Designing a minibinder against an ABM domain-containing protein from Listeria grayi

Target sequence: MKHVYITMGTEHYLRQVLDEIPSNGVELFQNYEQSLLYHETEQENIFREGASYRILQMFGERKHAGVLVLEYLSIRDEEIPIFLADFDAMRKQLLKQLGFQAARLAQEVHHQKFLIVSFWDSEDAYRLFSKNEHHSKIMQRIQQAGNQANFSHTDIYHYPAFRHDSK

Starting binder sequence: MRLSELSPEDRARVDAIAAELRPIFAEFAAGRMPAGEANEILREKYLEFRDIIDASHPEVRDPVAVFEQLFTPEEVRVLWEIVKRAQ

Predicted structure:
Amino acid sequence: MKHVYITMGTEHYLRQVLDEIPSNGVELFQNYEQSLLYHETEQENIFREGASYRILQMFGERKHAGVLVLEYLSIRDEEIPIFLADFDAMRKQLLKQLGFQAARLAQEVHHQKFLIVSFWDSEDAYRLFSKNEHHSKIMQRIQQAGNQANFSHTDIYHYPAFRHDSK
Amino acid sequence: MRLSELSPEDRARVDAIAAELRPIFAEFAAGRMPAGEANEILREKYLEFRDIIDASHPEVRDPVAVFEQLFTPEEVRVLWEIVKRAQ
Repeated sequence: MKHVYITMGTEHYLRQVLDEIPSNGVELFQNYEQSLLYHETEQENIFREGASYRILQMFGERKHAGVLVLEYLSIRDEEIPIFLADFDAMRKQLLKQLGFQAARLAQEVHHQKFLIVSFWDSEDAYRLFSKNEHHSKIMQRIQQAGNQANFSHTDIYHYPAFRHDSK
Repeated sequence: MRLSELSPEDRARVDAIAAELRPIFAEFAAGRMPAGEANEILREKYLEFRDIIDASHPEVRDPVAVFEQLFTPEEVRVLWEIVKRAQ
């Protein structure tokens, strides 16, 4: 059973974490606010802190370049079946979307939170897709179900540059 | 990255991809080809381009921007209209 494990921190701290762990597919991503370690594995979580998500769906093929998009969703139990159906429709469009690489739908261990992980050739490719009716429908349904228990949050990360990226 | 950084062999390969796409852009723009059909061909050719870049320049951070360099601004507008209408 595959999981996504995520821990956030400063670049300096996370590079120390990388130095201390076995080389086994842990990846560093960054944006202008923070850095993140991403680990997709069948093994147990090796991070001391962070979040764990069990992968429910996985499709496409990564190119290990471009951007990582993380969409955090909190969804009430009674709305999960509708969300999963809407996600299945979105998956069909994603598989033919220019600039799309790969995606995961994952559920947070011990909580009713979901994570959509997607890998794109560019931020612009993702942003055009985010206006697509299937993606918008998911986000609007979460908002329209619309008590304080439902929300979404999106972060976009890049691979690190050859040295500290100053944007 | 600039297209001028490609080897002559790779440059010829990506130019051939662009040459194959220009009639597709023209057919779509003329209303003779549906966006879904044009997008399928565009995506196939983009993935061929991506394989060339991945093999020679794995450090490229925005391969879509490099792909756009093959085309005029008008062609880039048609390209993105295909994608937008197919989604």

All structures and all gains or losses in binding described here are computed predictions, and none has been checked by measurement.

1. The p.Arg50Trp edit seems, by prediction, to hurt binding badly. In the starting design, binder Arg50 on helix 2 lies against target Lys63 and forms a salt bridge with target Asp121. With tryptophan, no reliable bound arrangement emerges, probably because a bulky, neutral ring cannot replace that charge pairing. The starting design remains the template, the best so far, on which the next round builds.

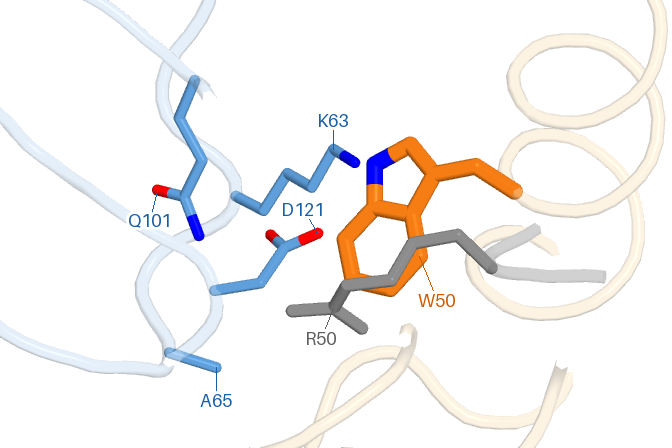
The p.Arg50Trp edit, with the old side chain in gray, the new in orange, and target Lys63, Ala65, Gln101 and Asp121 in blue. Here and below, any dashes link polar atoms that lie close in one sampled model; the text follows the consensus of the predictions, so the two can differ.

2. Given p.Arg43Asn, the variant is expected to far surpass the template in binding. Binder Arg43, on helix 2, hydrogen-bonds to the backbone of target Leu95 and rests against target Lys96, whereas asparagine only grazes this stretch. Elsewhere, binder Asp54 and Pro58 come to lie against target His64, and Pro58 adds a hydrogen bond through its backbone. Removing a long, positive side chain beside a lysine may let the binder settle more favorably. The edit joins the template.

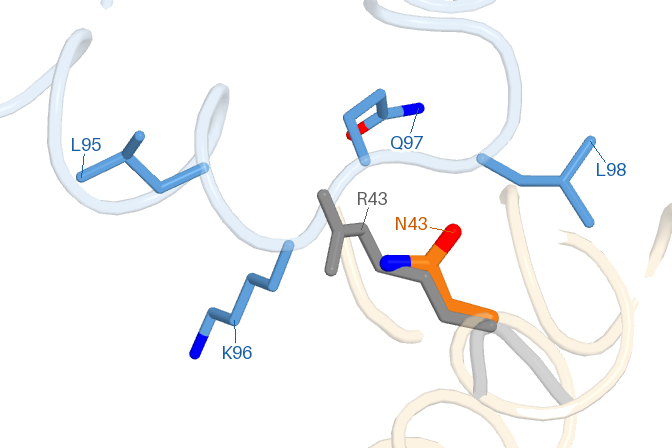
The p.Arg43Asn edit beside target Leu95, Lys96, Gln97 and Leu98.

3. As a result of p.Asp62Asn and p.Val64Thr, predicted affinity increases. Binder position 62, in the loop before helix 3, goes from brushing target Ser122 to packing against target Asp121, plausibly because it sheds a repelling negative charge. On helix 3, Val64 makes only glancing contact, while threonine packs against target Leu98 and Asp121 and hydrogen-bonds to the latter.

Binder Arg61 also gains contact with target His64 and Gly66, including a backbone hydrogen bond to Gly66. Binder Tyr46 stops packing against Asp121, and binder Asp54 and Pro58 against His64. Neither edit can be credited alone, and both are carried forward.

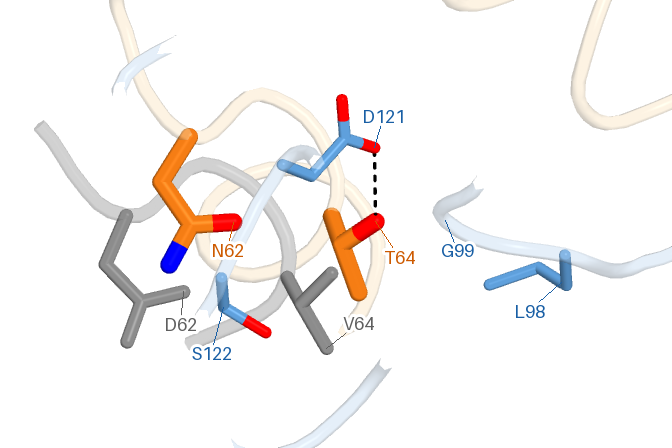
The p.Asp62Asn and p.Val64Thr edits with target Leu98, Gly99, Asp121 and Ser122.

4. Together, p.Leu42Gln and p.Arg50Gln are expected to weaken binding severely. On the template's helix 2, Leu42 packs against target Leu98, and Arg50 now hydrogen-bonds to the backbone of target Phe100. The variant has no dependable docking position. Glutamine is more polar than leucine and lacks arginine's reach and charge, so either edit could be responsible. Both are dropped.

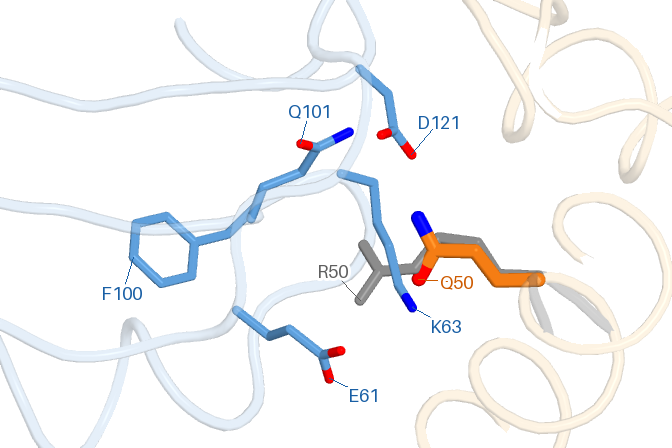
The p.Arg50Gln edit, laid onto the template's pose, near target Lys63, Phe100, Gln101 and Asp121.

5. In the p.Lys84Ala variant, the binder's predicted hold on the target is much weaker. Position 84, on binder helix 4, touches target Leu128 as either lysine or alanine. Nearby, however, binder Gln87 loses its packing against target Gln93 and Leu128 and its hydrogen bond to the Leu128 backbone. A new bond from Gln87 to target Asn132 and restored packing of binder Tyr46 against target Asp121 evidently do not compensate. A long side chain may help seat this end of the binder, and Lys84 stays.

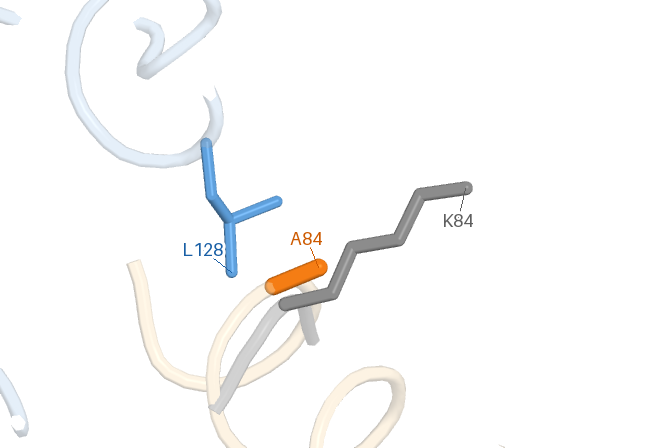
The p.Lys84Ala edit next to target Leu128.

6. The p.Leu79Lys and p.Val83Leu edits seem to hurt predicted binding greatly. Both are on binder helix 4. Leu79 skims target Leu98, while lysine finds no lasting partner; Leu83 packs against target Leu98 and Leu128, as valine does. Binder Trp80 loses Leu98, and binder Gln87 loses target Gln93 and its hydrogen bond to the Leu128 backbone. Extra bulk or a charge beside this hydrophobic patch may displace the helix. Neither edit is kept.

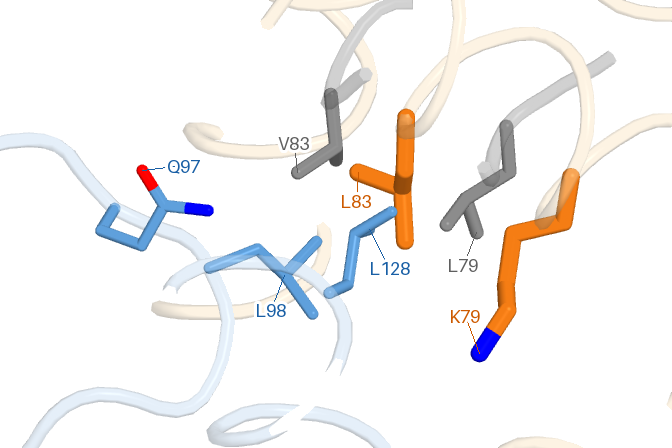
The p.Leu79Lys and p.Val83Leu edits with target Gln97, Leu98 and Leu128.

7. Given p.Asp54Lys, the variant is expected to fall far short of the template in binding. Binder Asp54, on helix 2, forms a salt bridge with target Lys63. Lysine hydrogen-bonds to that residue's backbone instead, and the backbone bond between binder Arg61 and target Gly66 disappears. Placing one positive charge beside another is the likely cost. The template is unchanged.

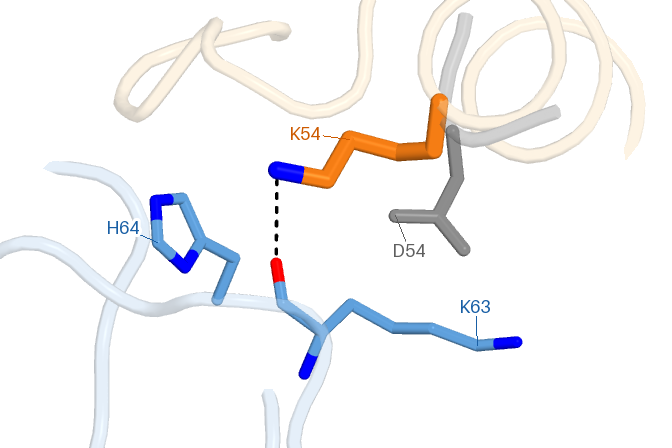
The p.Asp54Lys edit near target Lys63 and His64.

8. As a result of p.Arg61Gln and p.Phe67Met, predicted affinity decreases sharply. The binder's loop residue Arg61 lies against target His64, Gly66 and Tyr159, with its backbone bonded to Gly66, while Phe67 on binder helix 3 has only marginal contact with target Leu98. The variant cannot be placed on the target with confidence. Glutamine may be too short to span the arginine's site, though losing the phenylalanine ring could also disturb the binder's own packing. Both edits are set aside.

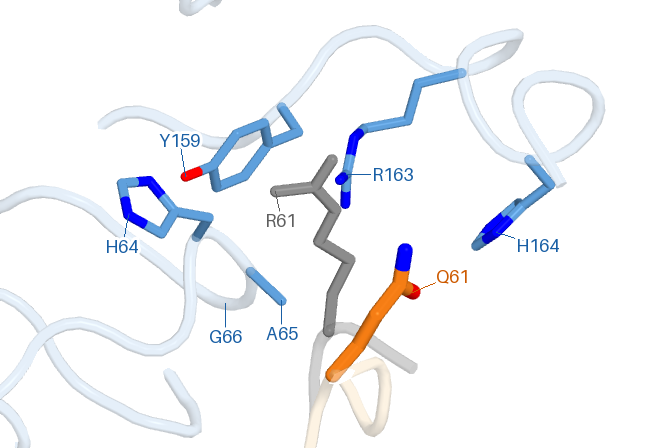
The p.Arg61Gln edit with target His64, Ala65, Gly66 and Tyr159.

9. The pair p.Asp54Asn and p.Thr64Leu is expected to improve binding. Binder Asn54 gives up the salt bridge and sits only loosely by target Lys63 and His64. Binder Leu64 keeps threonine's packing against target Leu98 but loses all contact with target Asp121. Binder Tyr46 packs against Asp121 again, and binder Arg61 gains a hydrogen bond to target Tyr159, while binder Gln87 leaves target Gln93.

Leucine may suit the hydrophobic Leu98, although the edits' shares cannot be separated. The salt bridge proves dispensable here, which suggests that the trouble in round 7 is the added lysine. Both edits enter the template.

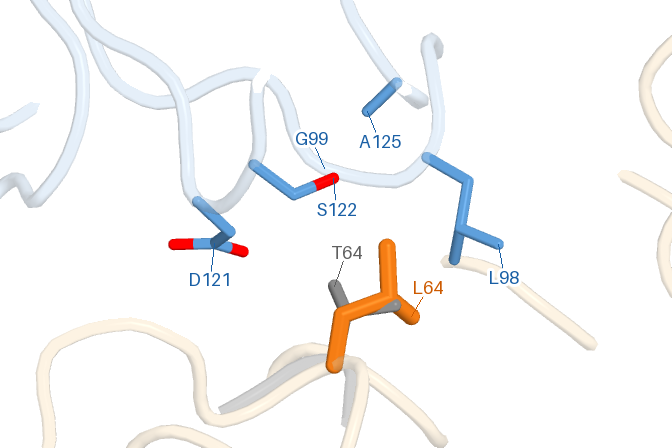
The p.Thr64Leu edit with target Leu98, Gly99, Asp121, Ser122 and Ala125.

10. In the variant with p.Arg50Leu and p.Val60Leu, the modelled hold on the target is far weaker. Binder Arg50 now both bonds to the backbone of target Phe100 and pairs with target Asp121, and leucine's side chain can do neither. Val60, in the binder's loop, only brushes target His64. No credible complex is found, and the missing arginine is the likelier cause, though the loop edit may contribute. Neither is retained.

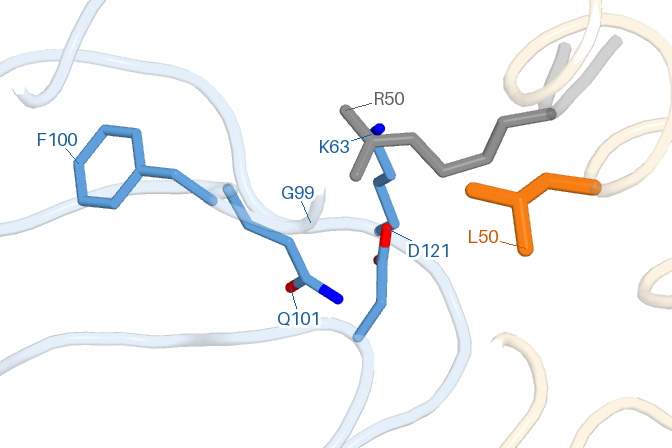
The p.Arg50Leu edit among target Lys63, Gly99, Phe100, Gln101 and Asp121.

11. The p.Asn39Asp edit seems to do little or nothing to predicted binding. Position 39, on binder helix 2, makes only faint contact with target Lys96 as either residue. Aspartate could in principle pair with the lysine, but no salt bridge appears, perhaps because the two lie too far apart. The template keeps Asn39.

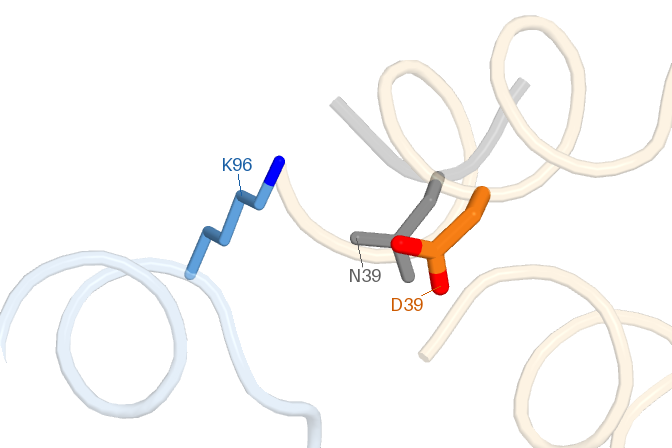
The p.Asn39Asp edit near target Lys96.

12. Given p.Tyr46Phe and p.Arg61Lys, the variant is expected to bind far less well than the template. Tyr46, on binder helix 2, packs against target Leu98 and Asp121 and hydrogen-bonds to Asp121. Binder Arg61 lies along target His64, Gly66 and Tyr159 and hydrogen-bonds to Tyr159. The variant yields no trustworthy binding geometry. Both edits look conservative, but one removes a hydroxyl and the other a flat guanidinium group, and either loss could matter. Both are discarded.

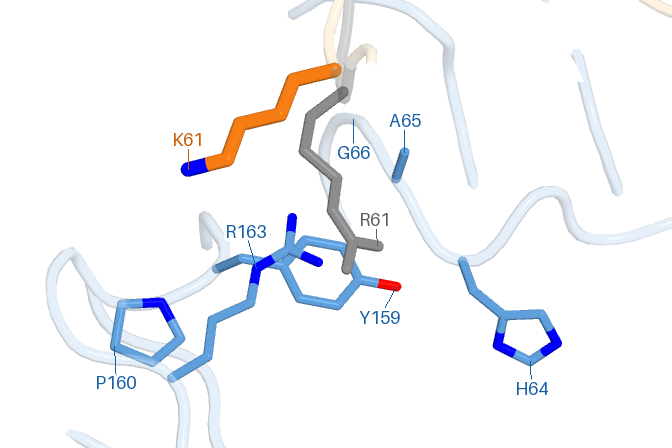
The p.Arg61Lys edit with target His64, Gly66, Tyr159 and Pro160.

13. With p.Lys84Glu, predicted affinity holds about steady. Binder Glu84 packs against target Leu128 just as lysine does, despite the opposite charge. Taken with the alanine in round 5, this suggests that the side chain's hydrocarbon stem matters more than the charge at its tip. The template retains Lys84.

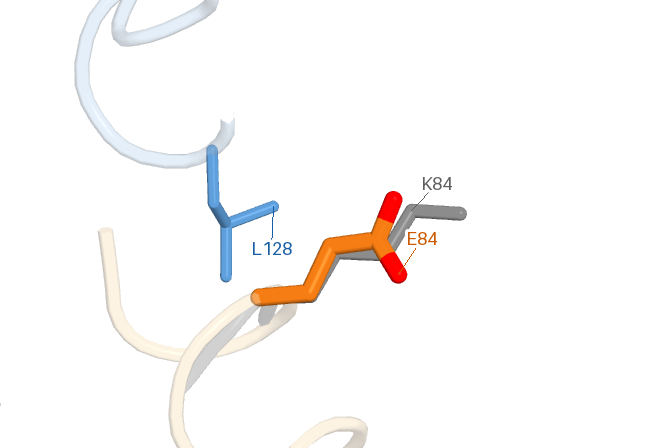
The p.Lys84Glu edit beside target Leu128.

14. Combined, p.Arg50Lys and p.Leu64Phe are expected to weaken binding greatly. The template's Arg50 engages target Asp121 and the Phe100 backbone, and its Leu64 rests on target Leu98; the variant's placement is uncertain. Lysine keeps the charge but may be unable to reach both partners at once, and phenylalanine may crowd Leu98. The two effects cannot be told apart, and neither edit is adopted.

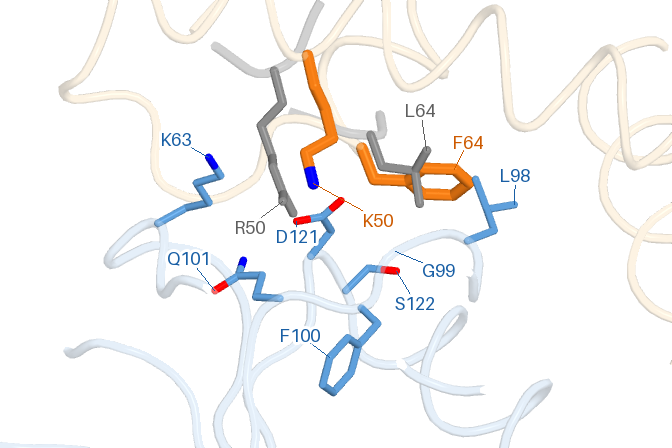
The p.Arg50Lys and p.Leu64Phe edits with target Lys63, Leu98, Phe100 and Asp121.

15. In the variant with p.Glu5Asp and p.Asn39Tyr, the computed hold on the target is much weaker. Binder position 5, in a loop, has no lasting target contact either way. Unlike the lightly touching Asn39, binder Tyr39 hydrogen-bonds to the backbones of target Lys96 and Leu98 and packs against Leu98. Binder Leu42, however, loses its own contact with Leu98, so the ring may displace a better partner. An effect of Asp5 cannot be excluded, and the template stands.

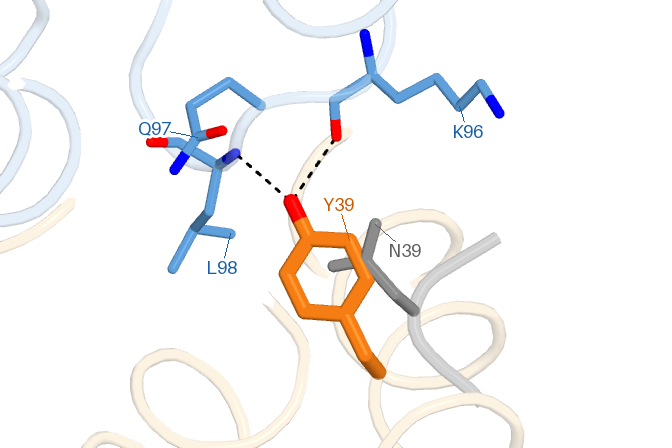
The p.Asn39Tyr edit beside target Lys96, Gln97 and Leu98.

16. The p.Asn43Gln and p.Leu64Phe edits seem, in the prediction, to hurt badly. The template's Asn43 skirts the target loop region from Leu95 to Leu98, and its Leu64 packs against target Leu98. With both enlarged, no convincing bound arrangement remains. Crowding at either position is plausible, but Phe64 appears only alongside other edits, so its role is unresolved. Both are left out.

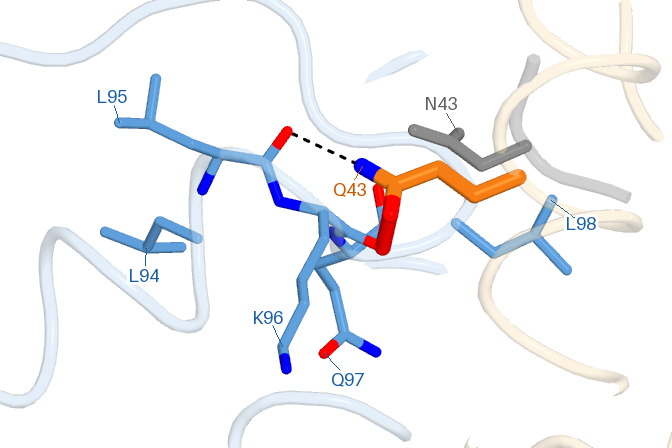
The p.Asn43Gln edit with target Leu95, Lys96, Gln97 and Leu98.

The best design overall is the template from round 9, which differs from the start by p.Arg43Asn, p.Asp54Asn, p.Asp62Asn and p.Val64Leu. It is predicted to bind far better than the starting design, with a confidently modelled interface.

Final binder sequence: MRLSELSPEDRARVDAIAAELRPIFAEFAAGRMPAGEANEILNEKYLEFRDIINASHPEVRNPLAVFEQLFTPEEVRVLWEIVKRAQ

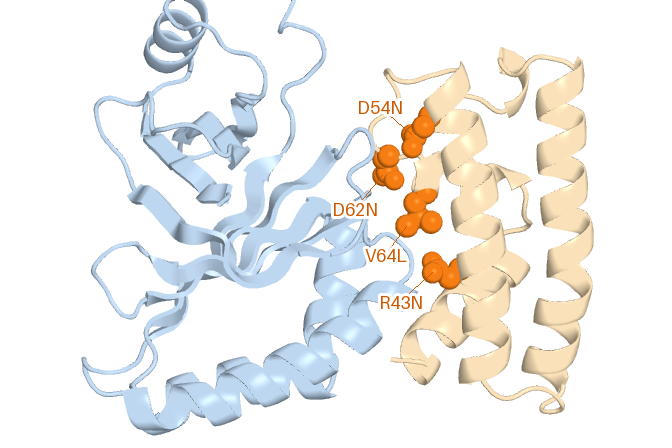
The whole final complex, with the target in pale blue, the binder in pale orange, and side chains that differ from the start as orange spheres.

Against this target, the predictions favor hydrophobic cover for target Leu98, supplied by binder Leu42, Tyr46, Leu64, Trp80 and Val83. Binder Trp80 and Val83 also cover target Leu128, helped by a long side chain of either charge at position 84. Binder Gln87 secures that end through hydrogen bonds to target Gln97, Leu128 and Asn132.

On the polar side, the predictions favor binder Arg50 between target Asp121 and the Phe100 backbone, with Tyr46 bonding to Asp121 and Pro63 packed against it. Binder Asp51 pairs with target Lys63, and binder Arg61 spans target His64, Gly66 and Tyr159. Small, neutral asparagine is favored at binder position 43, and at 54 and 62 as part of paired edits.

The predictions argue against replacing either Arg50 or Arg61, and against arginine at binder position 43, lysine at 54 or alanine at 84. Extra bulk near target Leu98, at binder positions 39, 64 or 83, also looks unfavorable, although that evidence, like the evidence for Arg61, comes only from paired edits.